The starting design is a helical minibinder of 91 residues, and modeling cannot place it reliably on its target, a response regulator receiver domain protein from Bacteroidales. All structures and binding effects described here are computed estimates, and none has been tested at the bench.

Target sequence: MKQIAGIDTNRLKLLLVDDIPLNLILLDKMLKPYEFQIVKTNNGREALEQIQAVQDTPEAFDLAIVDIMMPEIDGYQVLEYVRRGCPDGQFNITPKTKEEFPVIILSGMNFSDDVAKGMSLGANQFLTKPVVMERLYAAVDEELEKKIRAVGASFAK

Starting binder: MENWSEEEREYRRRKRKKFLKLFSNPGIDWNADKKLKAFGEFPATIMAGESSERRDELMDFFIDSEELEEEFREVAEKHPEFRKNFEEYMR

Co-folded model of the target and the binder:
């Protein structure tokens, strides 16, 4: 069984957000060795609804991987609501720090302005497409280790 | 790492060749819609694997995926130029 910071990875819950189902299937299959509890969503609204539903329970997500380019609610807006909440009341999101709820954003190649914006909004890491399996693993390992060491896994709260 | 029989290994080799062939039709307009565009990027994702063994492993994950197969079927129904290769893949 794969472990991060002493926690079996099959006890960790991940949220994947991308409006193209092929991209979600790709990520899910690449992450298969971890046996994460994966929730796949096809848009920002669904992602925020899923986060809101579990955010203050042991079923809260431990990490999200969020594509930037989505219609209506894009990845930047998802990230902003996760970090700052939703002041107009459209969603009831409790703000979470980078340590409490790490977010990795995905972007197309050569979009340096997109990276800077994502990082300023509180993204933990940035990955480019096409996704390189070993870089995906490194990012996920690093951010989950930091989260678990700082605040613990969500199931343990 | 798999302990497949030689028959299973041969099936996998044939299936991987057919899988790659899904993306080899020069008549496909990969920009026709968002799903087809995402498919067009798929070979680059596979080739980003660091070794031939890693690339085969990734293809095998997809070959075993009923979810991906359904996505291919939906694309094949909408795009006749893709349908021929999909039908070969499913044989």
């Amino acid at each position: 069984m794969k472990q991060i910071a002493g926690i079996d990875t099959n006890r960790l819950k991940l949220l994947l957000v991308d409006d193209i189902p092929l991209n979600l299937i790709l990520l899910d299959k690449m992450l298969k060795p971890y046996e994460f509890q994966i929730v796949k969503t096809n848009n920002g609204r669904e992602a925020l609804e899923q986060i809101q539903a579990v955010q203050d329970t042991p079923e809260a997500f431990d990490l999200a991987i969020v594509d930037i380019m989505m219609p209506e609610i894009d990845g930047y807006q998802v990230l902003e609501y996760v970090r700052r909440g939703c002041p107009d009341g459209q969603f009831n999101i409790t703000p979470k720090t980078k340590e409490e709820f790490p977010v990795i954003i995905l972007s197309g190649m050569n979009f340096s302005d997109d990276v800077a914006k994502g990082m300023s909004l509180g993204a933990n890491q940035f990955l480019t497409k096409p996704v390189v399996m070993e870089r995906l693993y490194a990012a996920v390992d690093e951010e989950l280790e930091k989260k678990i060491r700082a605040v613990g896994a969500s199931f343990a709260k | 790492m798999e302990n497949w029989s030689e028959e299973e290994r041969e099936y996998r080799r044939r299936k991987r060749k057919k899988f790659l062939k899904l993306f080899s039709n020069p008549g496909i307009d990969w920009n026709a819609d968002k799903k087809l565009k995402a498919f067009g990027e798929f070979p680059a994702t596979i080739m980003a694997g660091e070794s031939s063994e890693r690339r085969d492993e990734l293809m095998d994950f997809f070959i075993d995926s009923e979810e991906l197969e359904e996505e291919f079927r939906e694309v094949a129904e909408k795009h006749p130029e893709f349908r021929k290769n999909f039908e070969e893949y499913m044989r």

Each round edits the incumbent, the best binder so far, and is judged against it.

Round 1 pairs Lys34Ile with Ala48Leu in the binder's second helix, and the pair is predicted to weaken binding. One edit removes a charge and the other adds bulk, but neither design has a dependable placement, so contacts cannot explain the decline. Both edits are dropped.

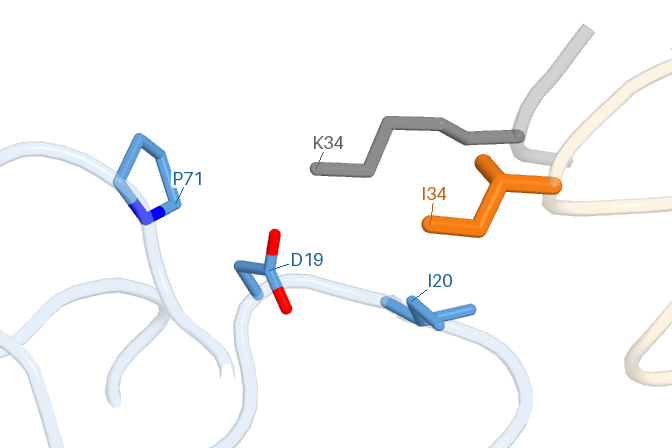
Lys34Ile with target Asp19, Ile20 and Pro71, showing the old side chain in gray, the new one in orange and target residues in blue. Here and below, any dashes link polar atoms that lie close in one sampled model; the description keeps to bonds found in a majority of the models.

In round 2, Leu58Gln in the third helix likely leaves complex formation about as favorable as before. The polar glutamine rests against target Met133, but there is no trustworthy leucine contact to compare it with. The starting design remains the incumbent.

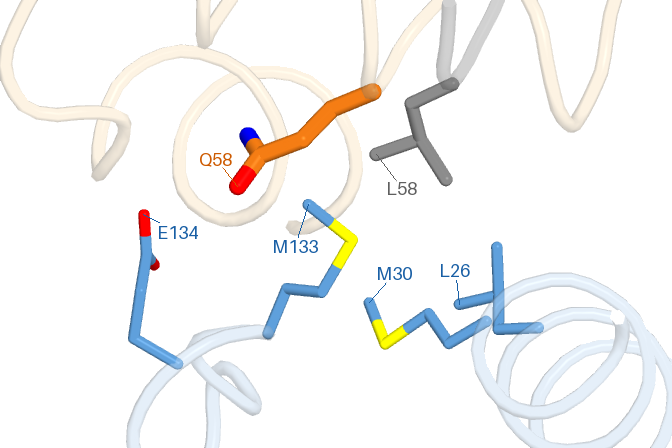
Leu58Gln with target Leu26, Met30, Met133 and Glu134.

When round 3 introduces Ala38Met and Glu71Asp, the modeled complex is weaker. The edits lengthen a side chain in the second helix and shorten one in the fourth. With the binder's position uncertain before and after, neither can be singled out, and neither is kept.

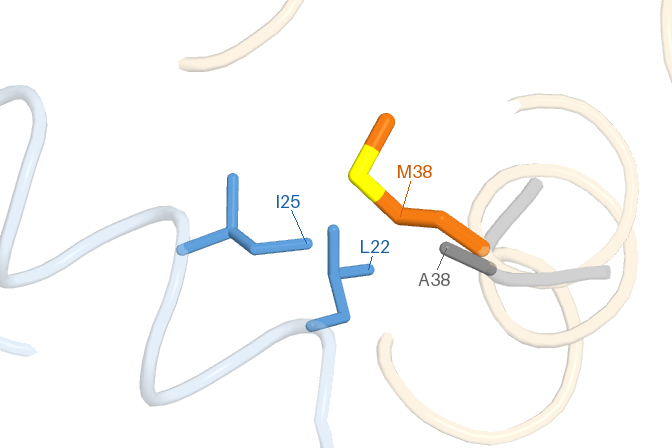
Ala38Met with target Leu22 and Ile25, the old binder laid onto the new pose.

The Glu50Arg variant of round 4 is predicted to bind about as well as the incumbent. Reversing this charge, in the loop between the second and third helices, still leaves the binder without a clear seat on the target. Glutamate stays.

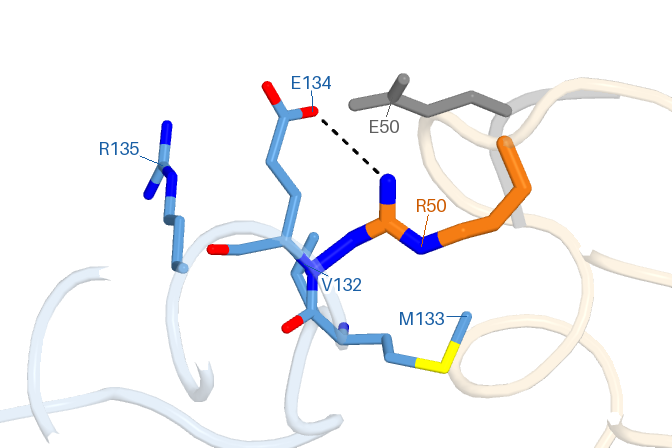
Glu50Arg with target Val132, Met133, Glu134 and Arg135.

In round 5, Phe61Arg is predicted to strengthen binding greatly. The binder now takes a defined position, with the arginine reaching from its third helix to hydrogen-bond to the backbone of target Lys29 and Met30. It also lies against target Lys29, Lys32 and Pro33. Arginine can donate hydrogen bonds to backbone carbonyls, which phenylalanine cannot, and this probably supplies an anchor. The variant becomes the incumbent.

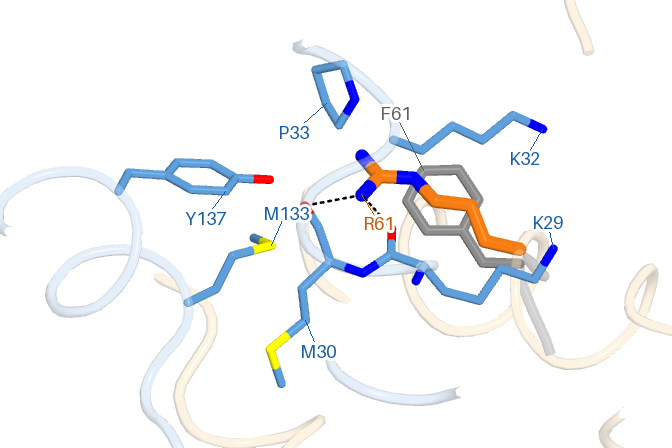
Phe61Arg with target Lys29, Met30, Lys32, Pro33 and Tyr137.

Round 6 makes the loop edit Gly49Gln, which is expected to favor complex formation strongly. Glycine only grazes target Glu134, whereas glutamine hydrogen-bonds to the backbone of target Val131 and Met133 and leans on that methionine. Nearby, binder Ala48 shifts from target Val132 to Pro130, while binder Glu50 and Arg54 pick up target Val132 and Glu134, respectively. A second backbone anchor plausibly accounts for the gain, and the edit is carried forward.

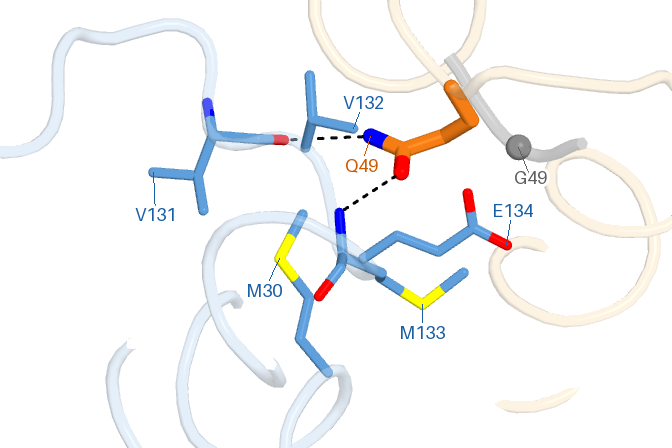
Gly49Gln with target Val131, Val132, Met133 and Glu134.

When Thr45Val enters the second helix in round 7, the predicted complex is about as tight as before. The two side chains are similar in shape and both contact target Leu26, which suggests that the hydroxyl matters little here. The incumbent keeps threonine.

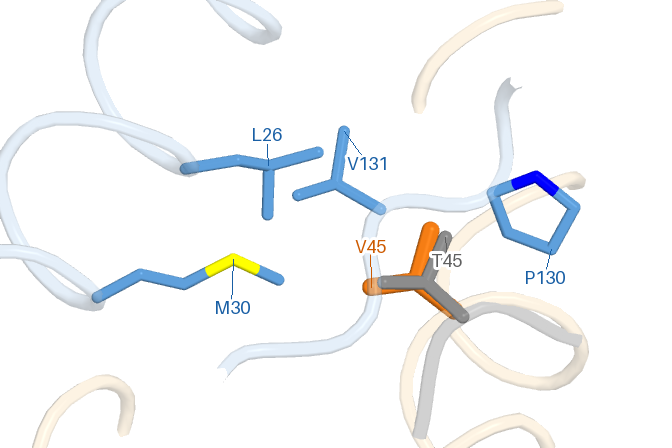
Thr45Val with target Leu26, Met30, Pro130 and Val131.

The Glu50Lys variant of round 8 is expected to bind roughly as well as the incumbent. Lysine keeps the contacts with target Val132 and Glu134 and removes a close approach between negative charges. That apparent repulsion may cost little, perhaps because water screens it. The edit is not kept.

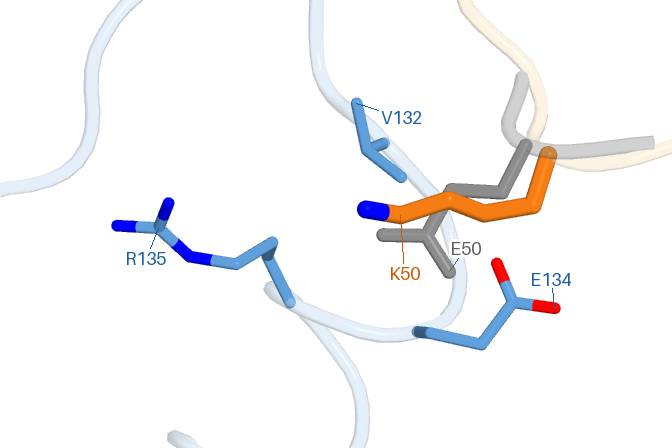
Glu50Lys with target Val132, Glu134 and Arg135.

In round 9, Glu50Asp is predicted to leave binding essentially unchanged. The shorter aspartate hardly reaches target Val132 and Glu134, so the glutamate's packing seems to count for as little as its charge. The incumbent stands.

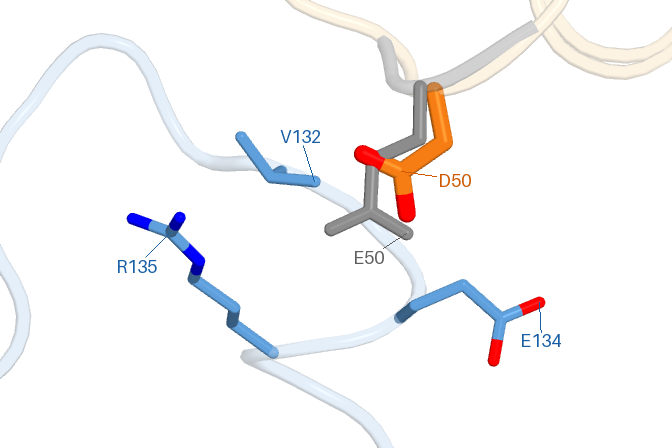
Glu50Asp with target Val132, Glu134 and Arg135.

Round 10 tries Gln49Arg, which is computed to disfavor complex formation strongly. Arginine still touches target Met133 and adds a salt bridge to target Glu134, but the backbone hydrogen bonds disappear. Binder Ala48 and Glu50 also lose their packing along this stretch of the target, although binder Thr45 gains target Met30. The charge pair apparently cannot replace the fit of the shorter amide, and glutamine stays.

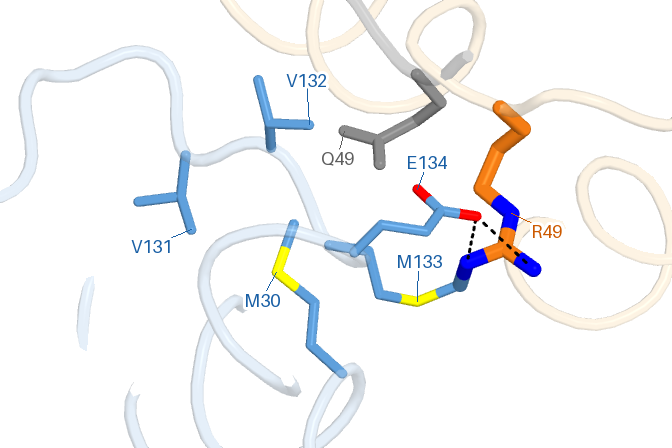
Gln49Arg with target Met30, Val131, Met133 and Glu134.

When Lys35Leu and Phe62Leu arrive together in round 11, the modeled complex is far weaker. In the incumbent, Lys35 of the second helix only brushes target Leu22, and Phe62 of the third rests on target Leu26 and Lys29. The variant can no longer be placed with confidence, and this round alone cannot say which edit is responsible. The pair is discarded.

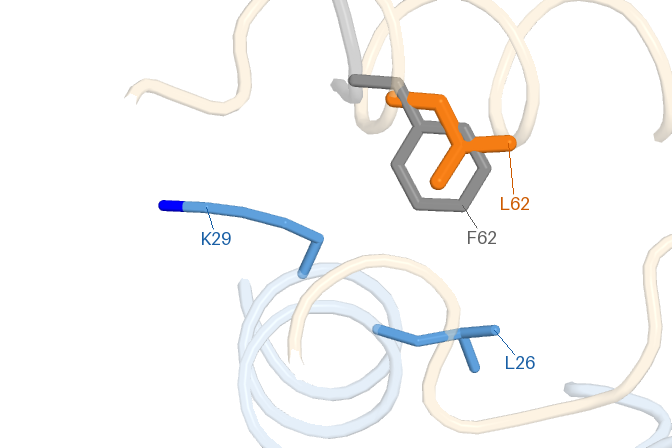
Phe62Leu with target Leu26 and Lys29, the variant laid onto the earlier design's pose.

The variant with Phe62Leu alone, in round 12, is predicted to bind more tightly than the incumbent and replaces it. Leucine keeps the contacts with target Leu26 and Lys29. Binder Leu58 now reaches target Leu26 too, while binder Glu71 loses target Ile25. The smaller hydrophobic side chain may let the helices fit together better. This result also points to Lys35Leu as the damaging edit in the previous round, although the lysine's faint contact does not explain why.

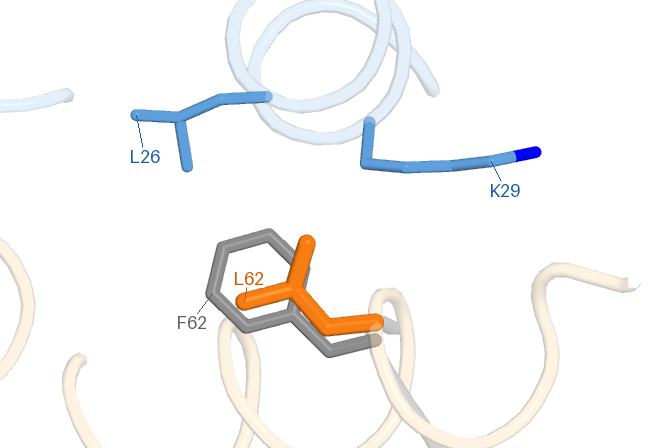
Phe62Leu with target Leu26 and Lys29.

With Ala44Val in the second helix, round 13 gives a complex of about the same predicted strength. Valine turns a glancing contact with target Pro130 into real packing, but that small addition seems to bring no net benefit. Alanine is retained.

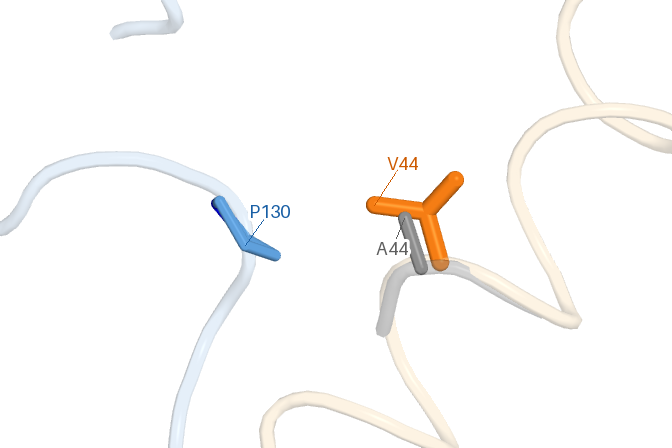
Ala44Val with target Pro130.

In round 14, Leu62Glu is expected to disfavor complex formation sharply. Glutamate stays against target Lys29 without forming a salt bridge, and it gives up target Leu26. Binder Leu58 also parts from target Met133, and binder Ser65 from target Lys29. A carboxylate is costly to strip of water and probably suits this hydrophobic patch poorly. Leucine stays.

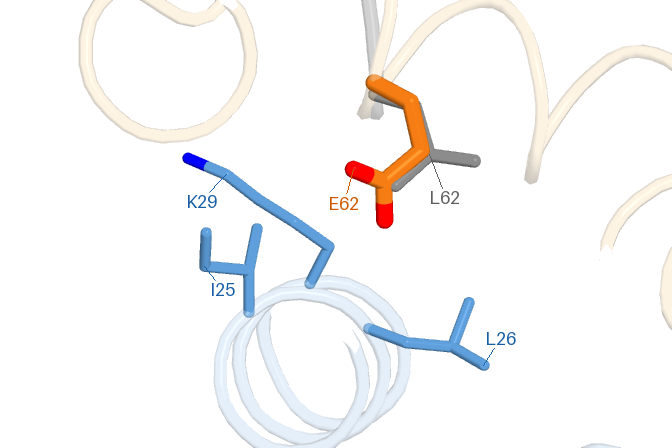
Leu62Glu with target Ile25, Leu26 and Lys29.

When Gln49Val is introduced in round 15, the computed complex is weaker. Valine preserves the contact with target Met133, but its side chain cannot form hydrogen bonds. Binder Ala48, Glu50 and Arg54 lose the packing they gained with glutamine. New contacts appear elsewhere, including a hydrogen bond from the backbone of binder Glu50 to target Glu134, but they seem not to compensate. As with arginine, the loss of glutamine's backbone bonds is the likely cause, and the edit is dropped.

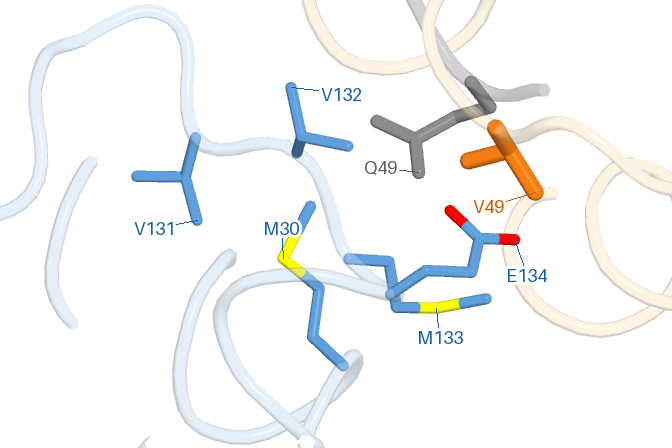
Gln49Val with target Val131, Val132, Met133 and Glu134.

The round 16 variant, with Phe39Ala and Phe42Leu in the second helix, is predicted to bind more tightly than the incumbent. Both phenylalanines lie against target Leu22. The new alanine nearly lets go of it, while the new leucine spans target Leu22 and Leu26. Binder Lys35, Thr45 and Leu68 gain contacts with target Pro21, Pro130 and Leu22, respectively. Removing bulky rings may let the binder settle closer, though neither edit can be credited alone. Both are kept.

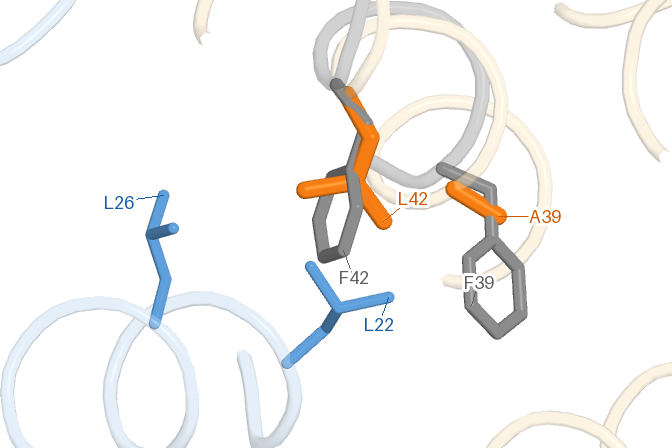
Phe42Leu and Phe39Ala with target Leu22 and Leu26.

The best design overall carries Phe39Ala, Phe42Leu, Gly49Gln, Phe61Arg and Phe62Leu. It has a confidently modeled interface and is predicted to bind far better than the starting design.

Final binder: MENWSEEEREYRRRKRKKFLKLFSNPGIDWNADKKLKAAGELPATIMAQESSERRDELMDRLIDSEELEEEFREVAEKHPEFRKNFEEYMR

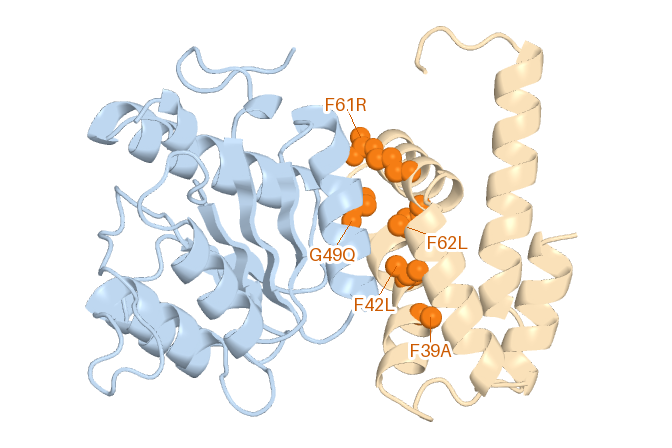
The whole final complex, with the target in pale blue, the binder in pale orange and the side chains that differ from the start as orange spheres.

Against this target, the predictions favor a hydrophobic face held by polar anchors to the target's backbone. The largest gains come from those anchors. Binder Arg61 bonds to the backbone of target Lys29 and Met30, and in the final model also to target Tyr137. Binder Gln49 bonds to the backbone of target Val131 and Met133, a role that glycine, valine and arginine do not fill.

The hydrophobic face covers target Leu22, Leu26, Met30 and Met133, and it appears to work best with medium-sized aliphatic side chains. Binder Leu42, Leu58 and Leu62 converge on target Leu26 alongside binder Thr45, while binder Ala38, Leu68 and Phe72 surround target Leu22. Leucine is favored over phenylalanine at binder position 62, as is the combination of alanine and leucine at positions 39 and 42. Binder positions 44, 45 and 50 tolerate the edits tried but gain nothing from them.

The predictions argue against placing an acidic side chain at binder position 62, replacing binder Lys35 with leucine, or trading the backbone hydrogen bonds of binder Gln49 for a salt bridge or for hydrophobic contact alone.